Mutations in a minibinder designed against a SnoaL-like domain-containing protein

Target, a SnoaL-like domain-containing protein from Actinomycetota: MPAYPREELERMVRLWLDENARCERLGDWKPLARLYTEDATYGWNTGPGEDFMTVGREEIRDIALGVEMRGLEGWSYPYQRVLIDEEQGEVIGLWKQVADAKRPDGTPYQVAGIGGSWFRYGGDLMWSWQRDFFDFGNAAHLFLEMIKADVLSPGMKKRMEVAASGEPQPGHYRRGTAPVELW

Starting binder, 92 residues: SSEFARKLKEVRKLFAQRKGKTKEEERDLLAAKVYLAMIVNEYPTKDEESKKAVEKLLDKLAKMLKEKKSLKEVSETVKDFHEKMEEKQRKR

Here is the predicted structure of the unmutated complex.
């Protein structure tokens, strides 16, 4: 038997999408942290050598939704599809990554293809587990295009400088060394 | 390896010491850093041949940066390496 009714998962999805859109308009994602259980984990992979992981609501708020989002103000992640596995209590949301700048023809810069978030529902309108997936190469290609076009915000330039520096960053681990397994 | 890590650290330090004097040079420098990040994220873990190729690139970049080669030349060197490695990967 499913641990949660499908209706409850649908309510969680509606709440998440509404709050996510609100945070995107604010340029501040930290308010989403209330939608994670106290012991939730949230991470992703950026390539064969590096994992990102945050453990617990406080790290999710301060690192994944805080420090790690610096420079992404004005970016949005419009969901294209949401798939609910009510038997497992899991959700997959598929989204585009849309930049804060437009091409001369008025269309937005956006990452080619599609990315997504995989969630496990923890009850009480909270996620207990999230893993994002996306094409790092497509994202890097967009950044290179935007560099050439001179349309990166100062914050995004700084974000890219920090990422390229090789300096330790909160939540970043060599593959296989994060405190919780990514997959 | 510790040798790979040492070479990468040196190149990153040398990049940090350069500054663009024009907007175009600032873009070249940032692009070079992004290409290098893509390269080091993808290729050294594929096989020993790829790792050695990246080590040679790191040696070349360190030399170019120490010799104060233009940021355009540096960024094109990193970009060309990336494109060659992508082409090689597609043929496999």
């Amino acid at each position: 038997m499913p641990a949660y009714p499908r209706e409850e998962l649908e309510r969680m999805v509606r709440l998440w999408l509404d709050e996510n859109a609100r945070c995107e308009r604010l340029g501040d994602w930290k308010p989403l942290a209330r939608l994670y259980t106290e012991d939730a984990t949230y991470g992703w992979n950026t390539g064969p050598g590096e994992d990102f992981m945050t453990v617990g609501r406080e790290e999710i708020r301060d690192i994944a939704l805080g420090v790690e989002m610096r420079g992404l103000e004005g970016w949005s992640y419009p969901y294209q599809r949401v798939l609910i596995d009510e038997e497992q209590g899991e959700v997959i949301g598929l989204w585009k990554q849309v930049a804060d700048a437009k091409r001369p023809d008025g269309t937005p810069y956006q990452v080619a293809g599609i990315g997504g978030s995989w969630f496990r529902y923890g009850g009480d309108l909270m996620w207990s587990w999230q893993r994002d997936f996306f094409d790092f190469g497509n994202a890097a290609h967009l950044f290179l295009e935007m560099i050439k076009a001179d349309v990166l915000s100062p914050g995004m330039k700084k974000r890219m400088e920090v990422a390229a520096s090789g300096e330790p960053q909160p939540g970043h681990y060599r593959r296989g060394t994060a405190p919780v397994e990514l997959w | 390896s510790s040798e790979f890590a040492r070479k990468l650290k040196e190149v990153r330090k040398l990049f940090a010491q350069r500054k663009g004097k024009t907007k175009e040079e600032e873009r070249d420098l940032l692009a070079a850093k992004v290409y290098l990040a893509m390269i080091v994220n993808e290729y050294p873990t594929k096989d020993e041949e790829s790792k050695k190729a990246v080590e040679k690139l790191l040696d070349k970049l360190a030399k170019m940066l120490k010799e104060k080669k233009s940021l355009k030349e540096v960024s094109e060197t990193v970009k060309d390496f990336h494109e060659k490695m992508e082409e090689k990967q597609r043929k496999r």

The target site combines a largely hydrophobic helical surface (Phe136, Ala140, Leu144, Ile147, Met160, Ala164), the acidic Asp150 and Glu161, and a strand and loop segment from Thr46 to Glu50. The binder meets it mainly through helix 2. All effects on binding are estimated from computed structures, and none has been tested by experiment. Mutations are always in the binder, and each variant is made from and compared with the reference, the best design so far.

1. In helix 2, p.Lys33Arg/p.Glu42Arg/p.Thr45Val replaces a lysine salt-bridged to target Glu161 and two residues that graze target Pro48. Predicted binding is about unchanged. Arg33 keeps a contact with target Ala164 but loses the bridge, Arg42 finds no steady partner, and Val45 rests on Pro48. The bridge may be dispensable, or its loss offset.

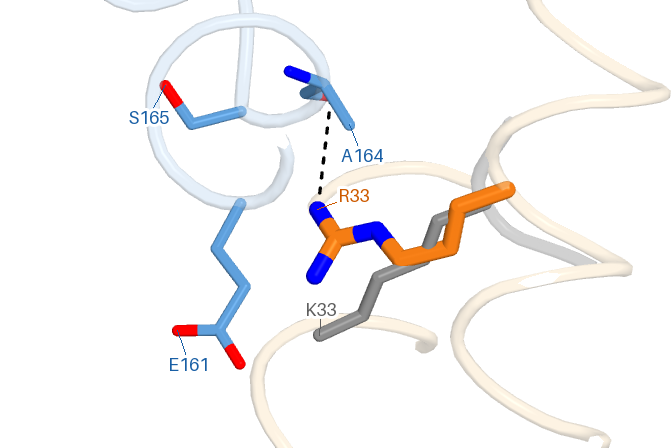
Binder p.Lys33Arg, with the old side chain gray, the new one orange, and target Glu161, Ala164 and Ser165 blue. Dashes in these pictures mark polar contacts in a single prediction; the text goes by what most predictions agree on, which may be fewer bonds.

2. Variant p.Arg12Ile/p.Asn41Thr alters a helix 1 contact with target Gly166 and a helix 2 asparagine that hydrogen-bonds to the target Thr46 backbone. It is expected to hurt greatly. No reliable binding mode emerges, perhaps because the shorter threonine cannot reach that backbone.

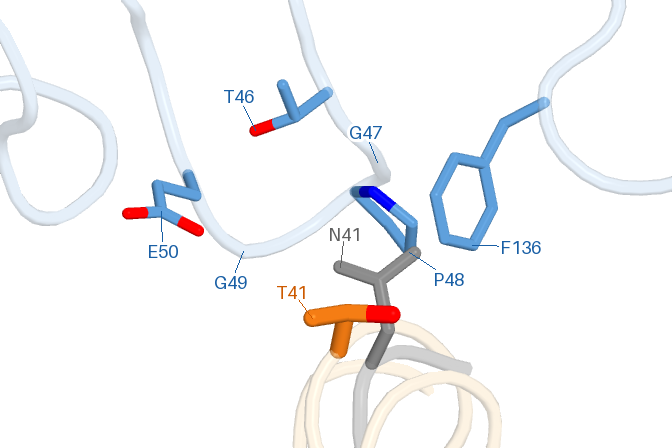
Binder p.Asn41Thr beside target Thr46 to Glu50 and Phe136.

3. With p.Arg12Tyr/p.Lys33Arg/p.Glu42Met, the residues facing target Gly166, Glu161 and Pro48, respectively, change together. The combination is expected to help and becomes the reference. Tyr12 lies against target Ser165 and Gly166, Arg33 makes only glancing contacts, and Met42 covers target Pro48 and Phe136. Methionine plausibly suits these nonpolar rings better than a carboxylate does.

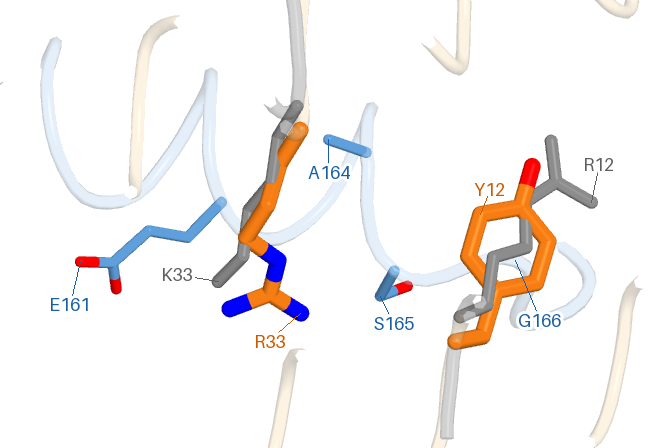
Binder p.Arg12Tyr/p.Lys33Arg with target Glu161 and Ala164 to Gly166.

4. Binder Met38 contacts target Ala140, while Asn41 now bonds to the backbone of target Thr46 and Gly49. Replacing both, p.Met38Arg/p.Asn41Trp is expected to hurt severely. The complex cannot be modeled with confidence; a charge on a nonpolar surface and a bulky ring against the backbone are both possible causes.

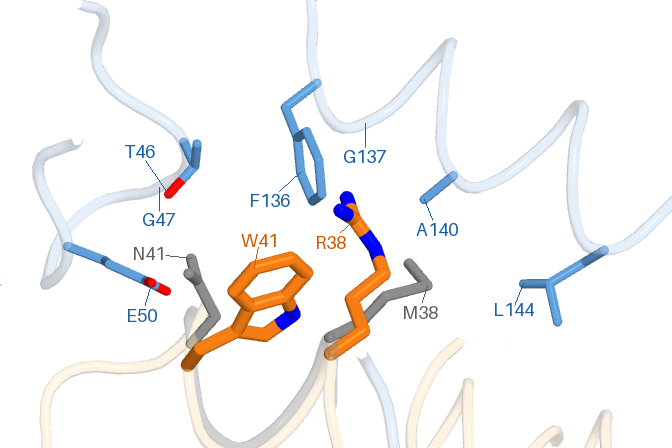
Binder p.Met38Arg/p.Asn41Trp with target Thr46, Gly47, Phe136 and Ala140.

5. Variant p.Leu30Phe/p.Met42Phe changes the helix 2 leucine lying on target Ile147, Met160 and Glu161, and the methionine on target Pro48 and Phe136. The pair is expected to hurt greatly. Both rings keep those partners, and Phe30 adds target Leu152 and Lys157, so the contacts do not explain the loss.

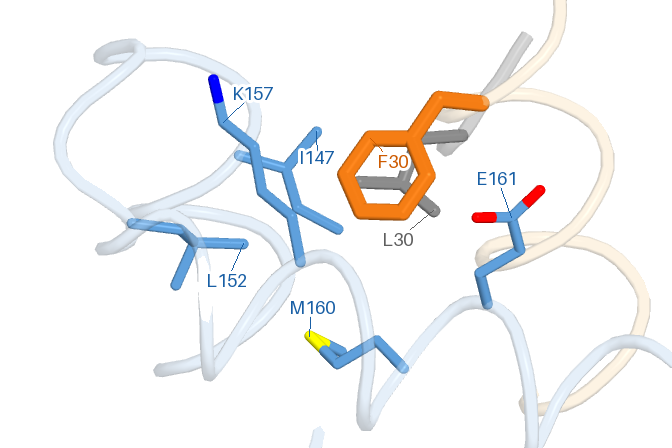
Binder p.Leu30Phe among target Ile147, Leu152, Lys157, Met160 and Glu161.

6. In p.Leu30Val/p.Tyr35Phe, the same leucine shortens and the tyrosine on target Leu144 loses its hydroxyl. This is expected to hurt badly, and the binder's placement becomes uncertain. Valine may fit the hydrophobic patch poorly, although the hydroxyl could also matter.

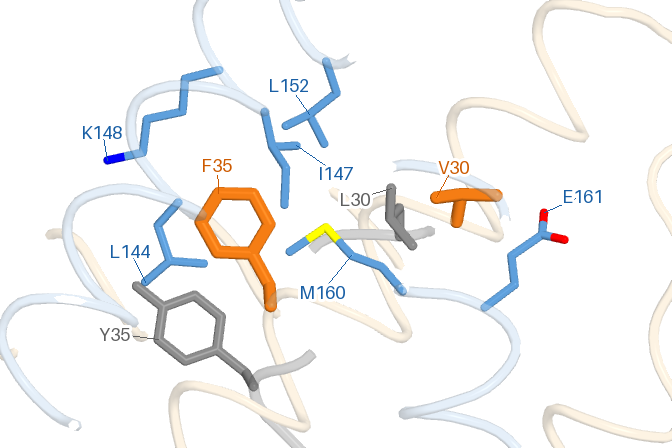
Binder p.Leu30Val/p.Tyr35Phe with target Leu144, Ile147 and Met160.

7. The mutations p.Tyr12Asn/p.Lys46Leu affect the ring on target Ser165 and Gly166 and a binder loop lysine with no steady partner. They are expected neither to help nor to hurt. Asn12 hydrogen-bonds to the Ser165 backbone and binder Leu46 stays off the interface, suggesting that position 12 needs no ring.

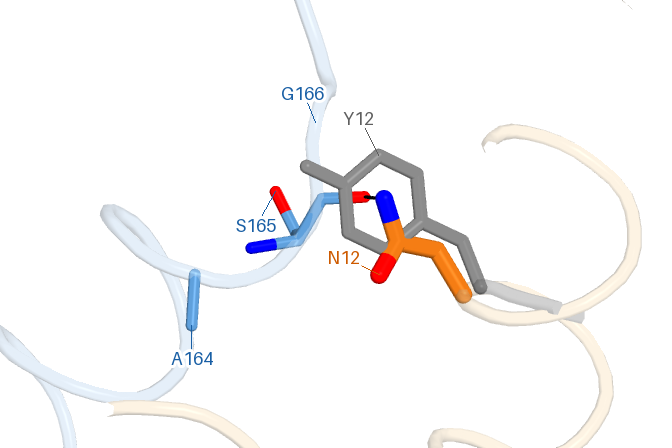
Binder p.Tyr12Asn near target Ala164, Ser165 and Gly166.

8. Variant p.Arg33Tyr/p.Val34Trp replaces a lightly engaged arginine and a valine seated on target Leu144, Ile147 and Met160. It is expected to hurt severely. Tyr33 meets target Ala163 and Ala164, and Trp34 adds target Phe143, but binder Arg27 loses its salt bridge to target Asp150. The added bulk may disturb the seating of helix 2.

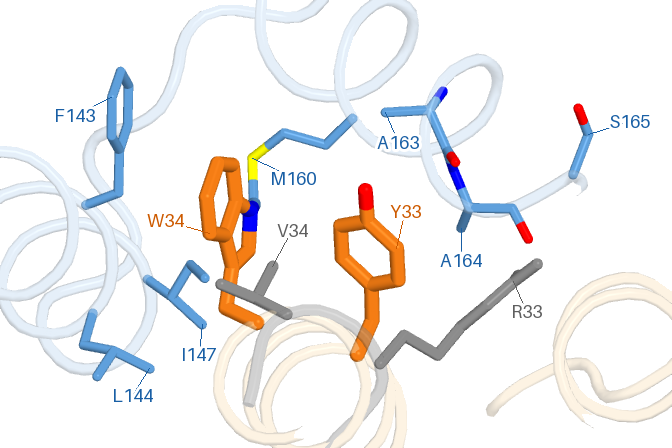
Binder p.Arg33Tyr/p.Val34Trp with target Phe143, Leu144, Met160 and Ala164.

9. Two reversions, p.Tyr12Arg/p.Arg33Lys, remove the ring on target Ser165 and Gly166 and the arginine skimming target Glu161. Little change in binding is expected. Arg12 keeps both contacts, Lys33 regains its salt bridge, and Met42 leaves target Phe136. As the only remaining mutation, Met42 probably accounts for the gain in variant 3.

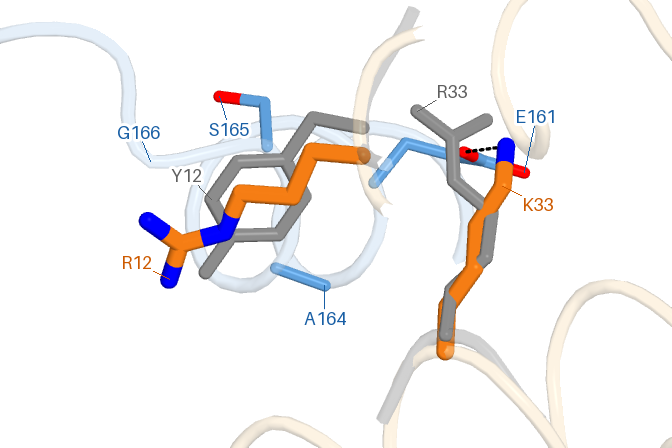
Binder p.Tyr12Arg/p.Arg33Lys with target Glu161, Ser165 and Gly166.

10. In p.Arg27Leu/p.Ala31Lys/p.Asn41Thr, helix 2 exchanges the arginine paired with target Asp150, an alanine grazing target Leu144 and Ile147, and the backbone-binding asparagine. Together these are expected to hurt greatly. No dependable complex results. Lost polar bonds may be responsible, and Thr41 is shared with variant 2, but no mutation is isolated.

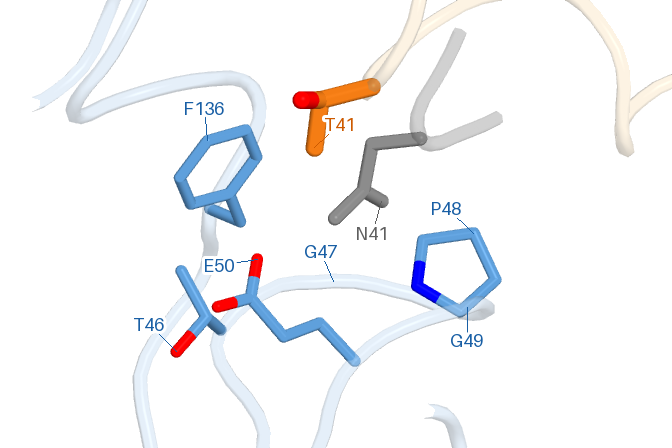
Binder p.Asn41Thr with target Thr46, Gly49 and Phe136.

11. Binder Leu30 and Val34 both lean on target Ile147 and Met160. Enlarging them through p.Leu30Phe/p.Val34Ile is expected to hurt badly. Phe30 again reaches target Leu152 and Lys157, Ile34 keeps the valine's partners, and Arg27 packs less closely against target Asp150. Alongside variant 5, this suggests that Phe30 fits poorly despite its reach.

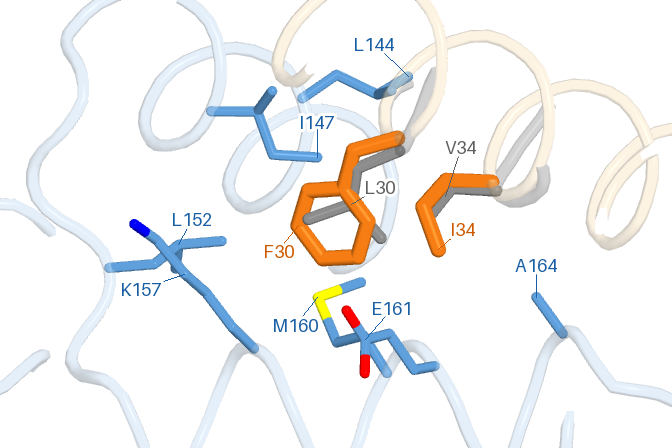
Binder p.Leu30Phe/p.Val34Ile with target Leu144, Ile147, Leu152 and Met160.

12. Variant p.Tyr12Asn/p.Leu30Glu/p.Asn41Met changes contacts with target Ser165, the Ile147 patch and the Thr46 and Gly49 backbone. It is expected to hurt severely, and the model gives no trustworthy placement. Since variant 7 tolerates Asn12, the likelier causes are the charge on Glu30 and the inability of Met41 to reproduce the amide's hydrogen bonds.

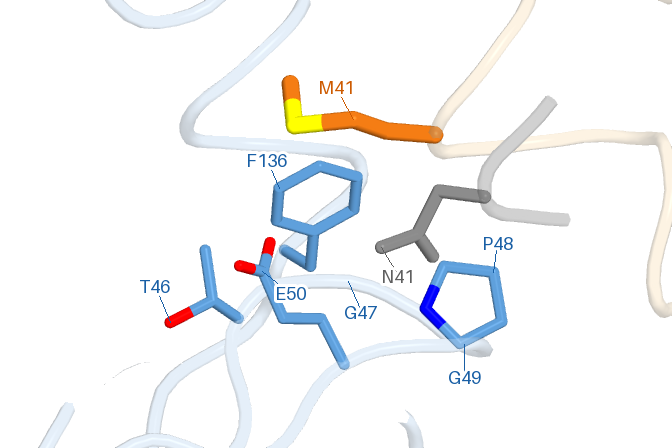
Binder p.Asn41Met beside target Thr46 to Glu50 and Phe136.

13. With p.Leu30Ile/p.Met38Ile, isoleucine replaces the residues on target Ile147, Met160 and Glu161 and on target Ala140. The exchange is expected to hurt greatly. Ile38 adds target Phe136 and Leu144, whereas Ile30 trades Met160 and Glu161 for target Lys157. Shape seems to matter beyond hydrophobicity, and β-branching may also strain the helix.

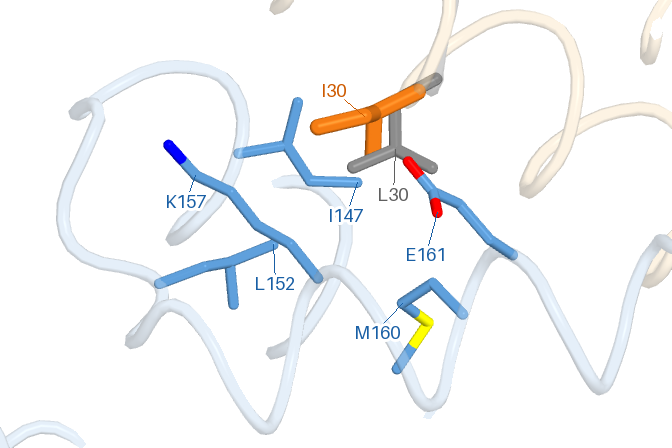
Binder p.Leu30Ile with target Ile147, Lys157, Met160 and Glu161.

14. The pair p.Ala31Ser/p.His82Tyr alters marginal contacts, one with target Leu144 and Ile147, the other from helix 4 to target His141. It is expected to help and is carried forward as the reference. Both new residues remain marginal; binder Thr45 settles on target Pro48, while Asn41 and Met42 leave target Phe136. These shifts offer no clear explanation.

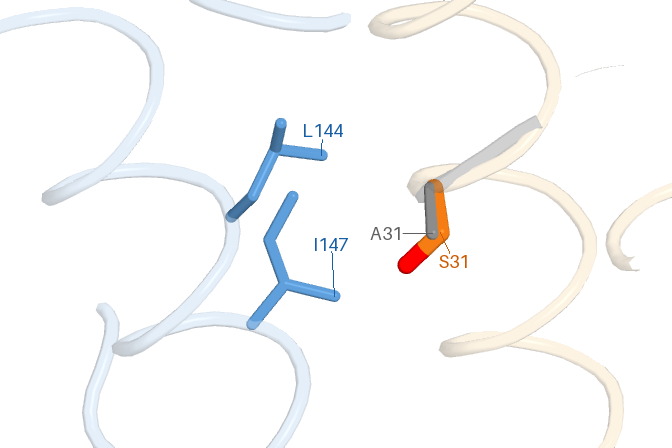
Binder p.Ala31Ser near target Leu144 and Ile147.

15. Variant p.Leu30Trp/p.Tyr35Phe/p.Met38Phe replaces side chains resting on target Ile147, Leu144 and Ala140, respectively. It is expected to hurt badly. The binder has no well-defined position, possibly because the larger side chains at 30 and 38 crowd the helical surface.

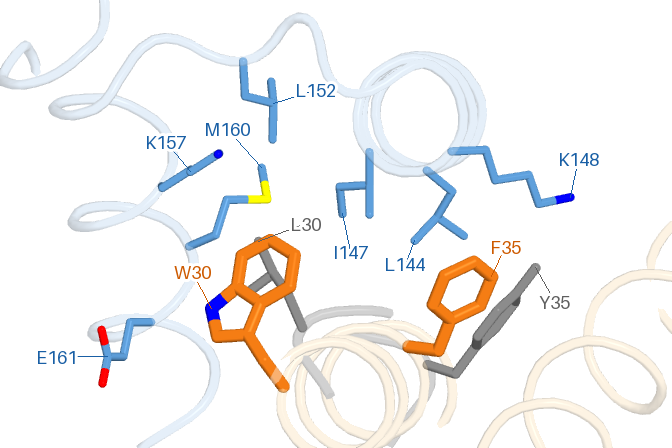
Binder p.Leu30Trp/p.Tyr35Phe with target Leu144, Ile147 and Met160.

16. In p.Ser2Gly/p.Thr45Val, a helix 1 serine without steady target contact changes along with the threonine on target Pro48. This is expected to hurt. Val45 stays on Pro48, but Asn41 loses its main-chain hydrogen bond to target Gly49 amid other shifts. Variant 1 tolerates Val45, so glycine may be loosening helix 1, though the cause is unresolved.

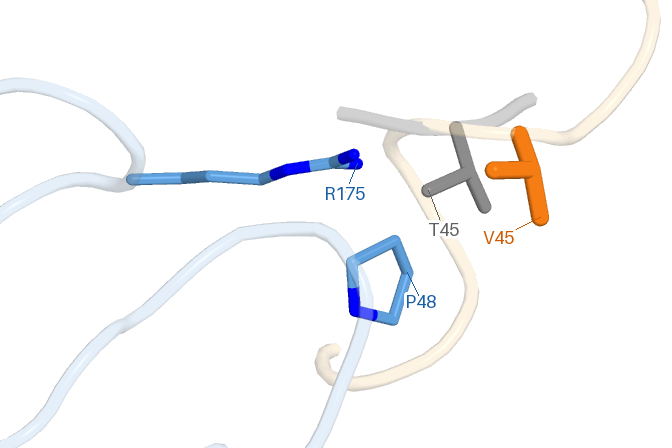
Binder p.Thr45Val with target Pro48 and Arg175.

17. The mutations p.Arg27His/p.Leu30Glu/p.Tyr82Trp affect the salt bridge to target Asp150, the packing on target Ile147 and Met160, and a faint contact with target His141. They are expected to hurt greatly. The binder shifts: His27 hydrogen-bonds to Asp150, Glu30 touches Ile147 and target Lys157, Trp82 stays peripheral, and Asn41 loses its bonds to target Gly49. Weaker anchoring at 27 and 30 may displace the whole helix.

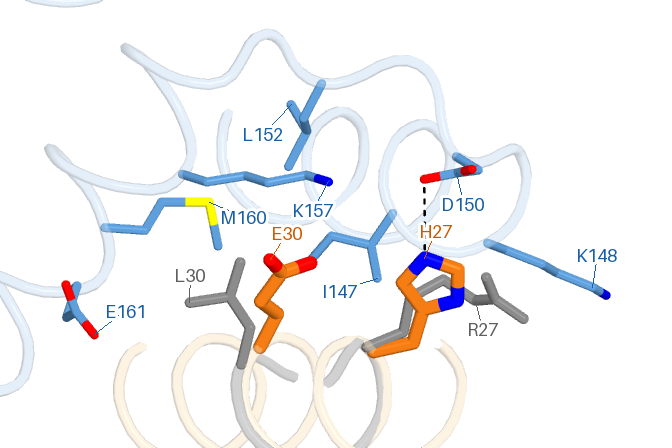
Binder p.Arg27His/p.Leu30Glu with target Ile147, Asp150, Lys157 and Met160.

The best design overall is variant 14, which carries p.Arg12Tyr/p.Ala31Ser/p.Lys33Arg/p.Glu42Met/p.His82Tyr. Its interface is modeled confidently, and it is predicted to bind better than the starting binder.

Final binder: SSEFARKLKEVYKLFAQRKGKTKEEERDLLSARVYLAMIVNMYPTKDEESKKAVEKLLDKLAKMLKEKKSLKEVSETVKDFYEKMEEKQRKR

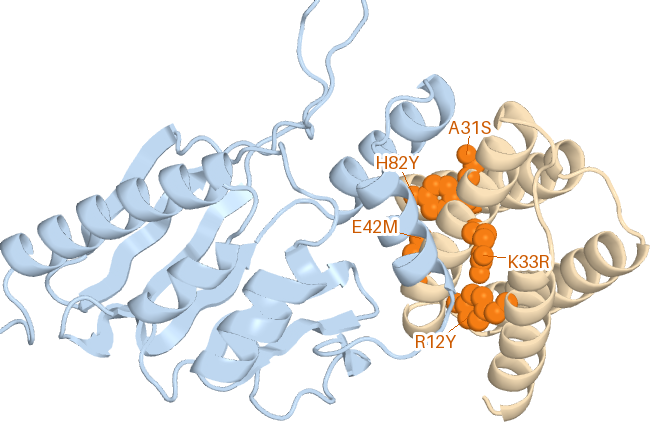
The final complex, with the target pale blue, the binder pale orange and side chains that differ from the start as orange spheres.

The predictions favor a helix with a hydrophobic center and a polar anchor on either side. Binder Leu30, Val34, Tyr35, Ala37 and Met38 cover the target's nonpolar helical surface, Arg27 pairs with target Asp150, and Asn41 hydrogen-bonds to the backbone of target Thr46 and Gly49. Beside target Pro48, methionine is preferred to glutamate at binder position 42. Ser31 and Tyr82 are favored as a pair, for unclear reasons, while position 12 accepts arginine, tyrosine or asparagine, and position 33 lysine or arginine.

The predictions disfavor every variant that replaces binder Arg27, Leu30, Val34, Met38 or Asn41, although none of these is changed alone. The evidence is most consistent for keeping leucine at 30 and asparagine at 41, and for avoiding extra bulk, charge or new β-branching in the hydrophobic center, even where these add contacts.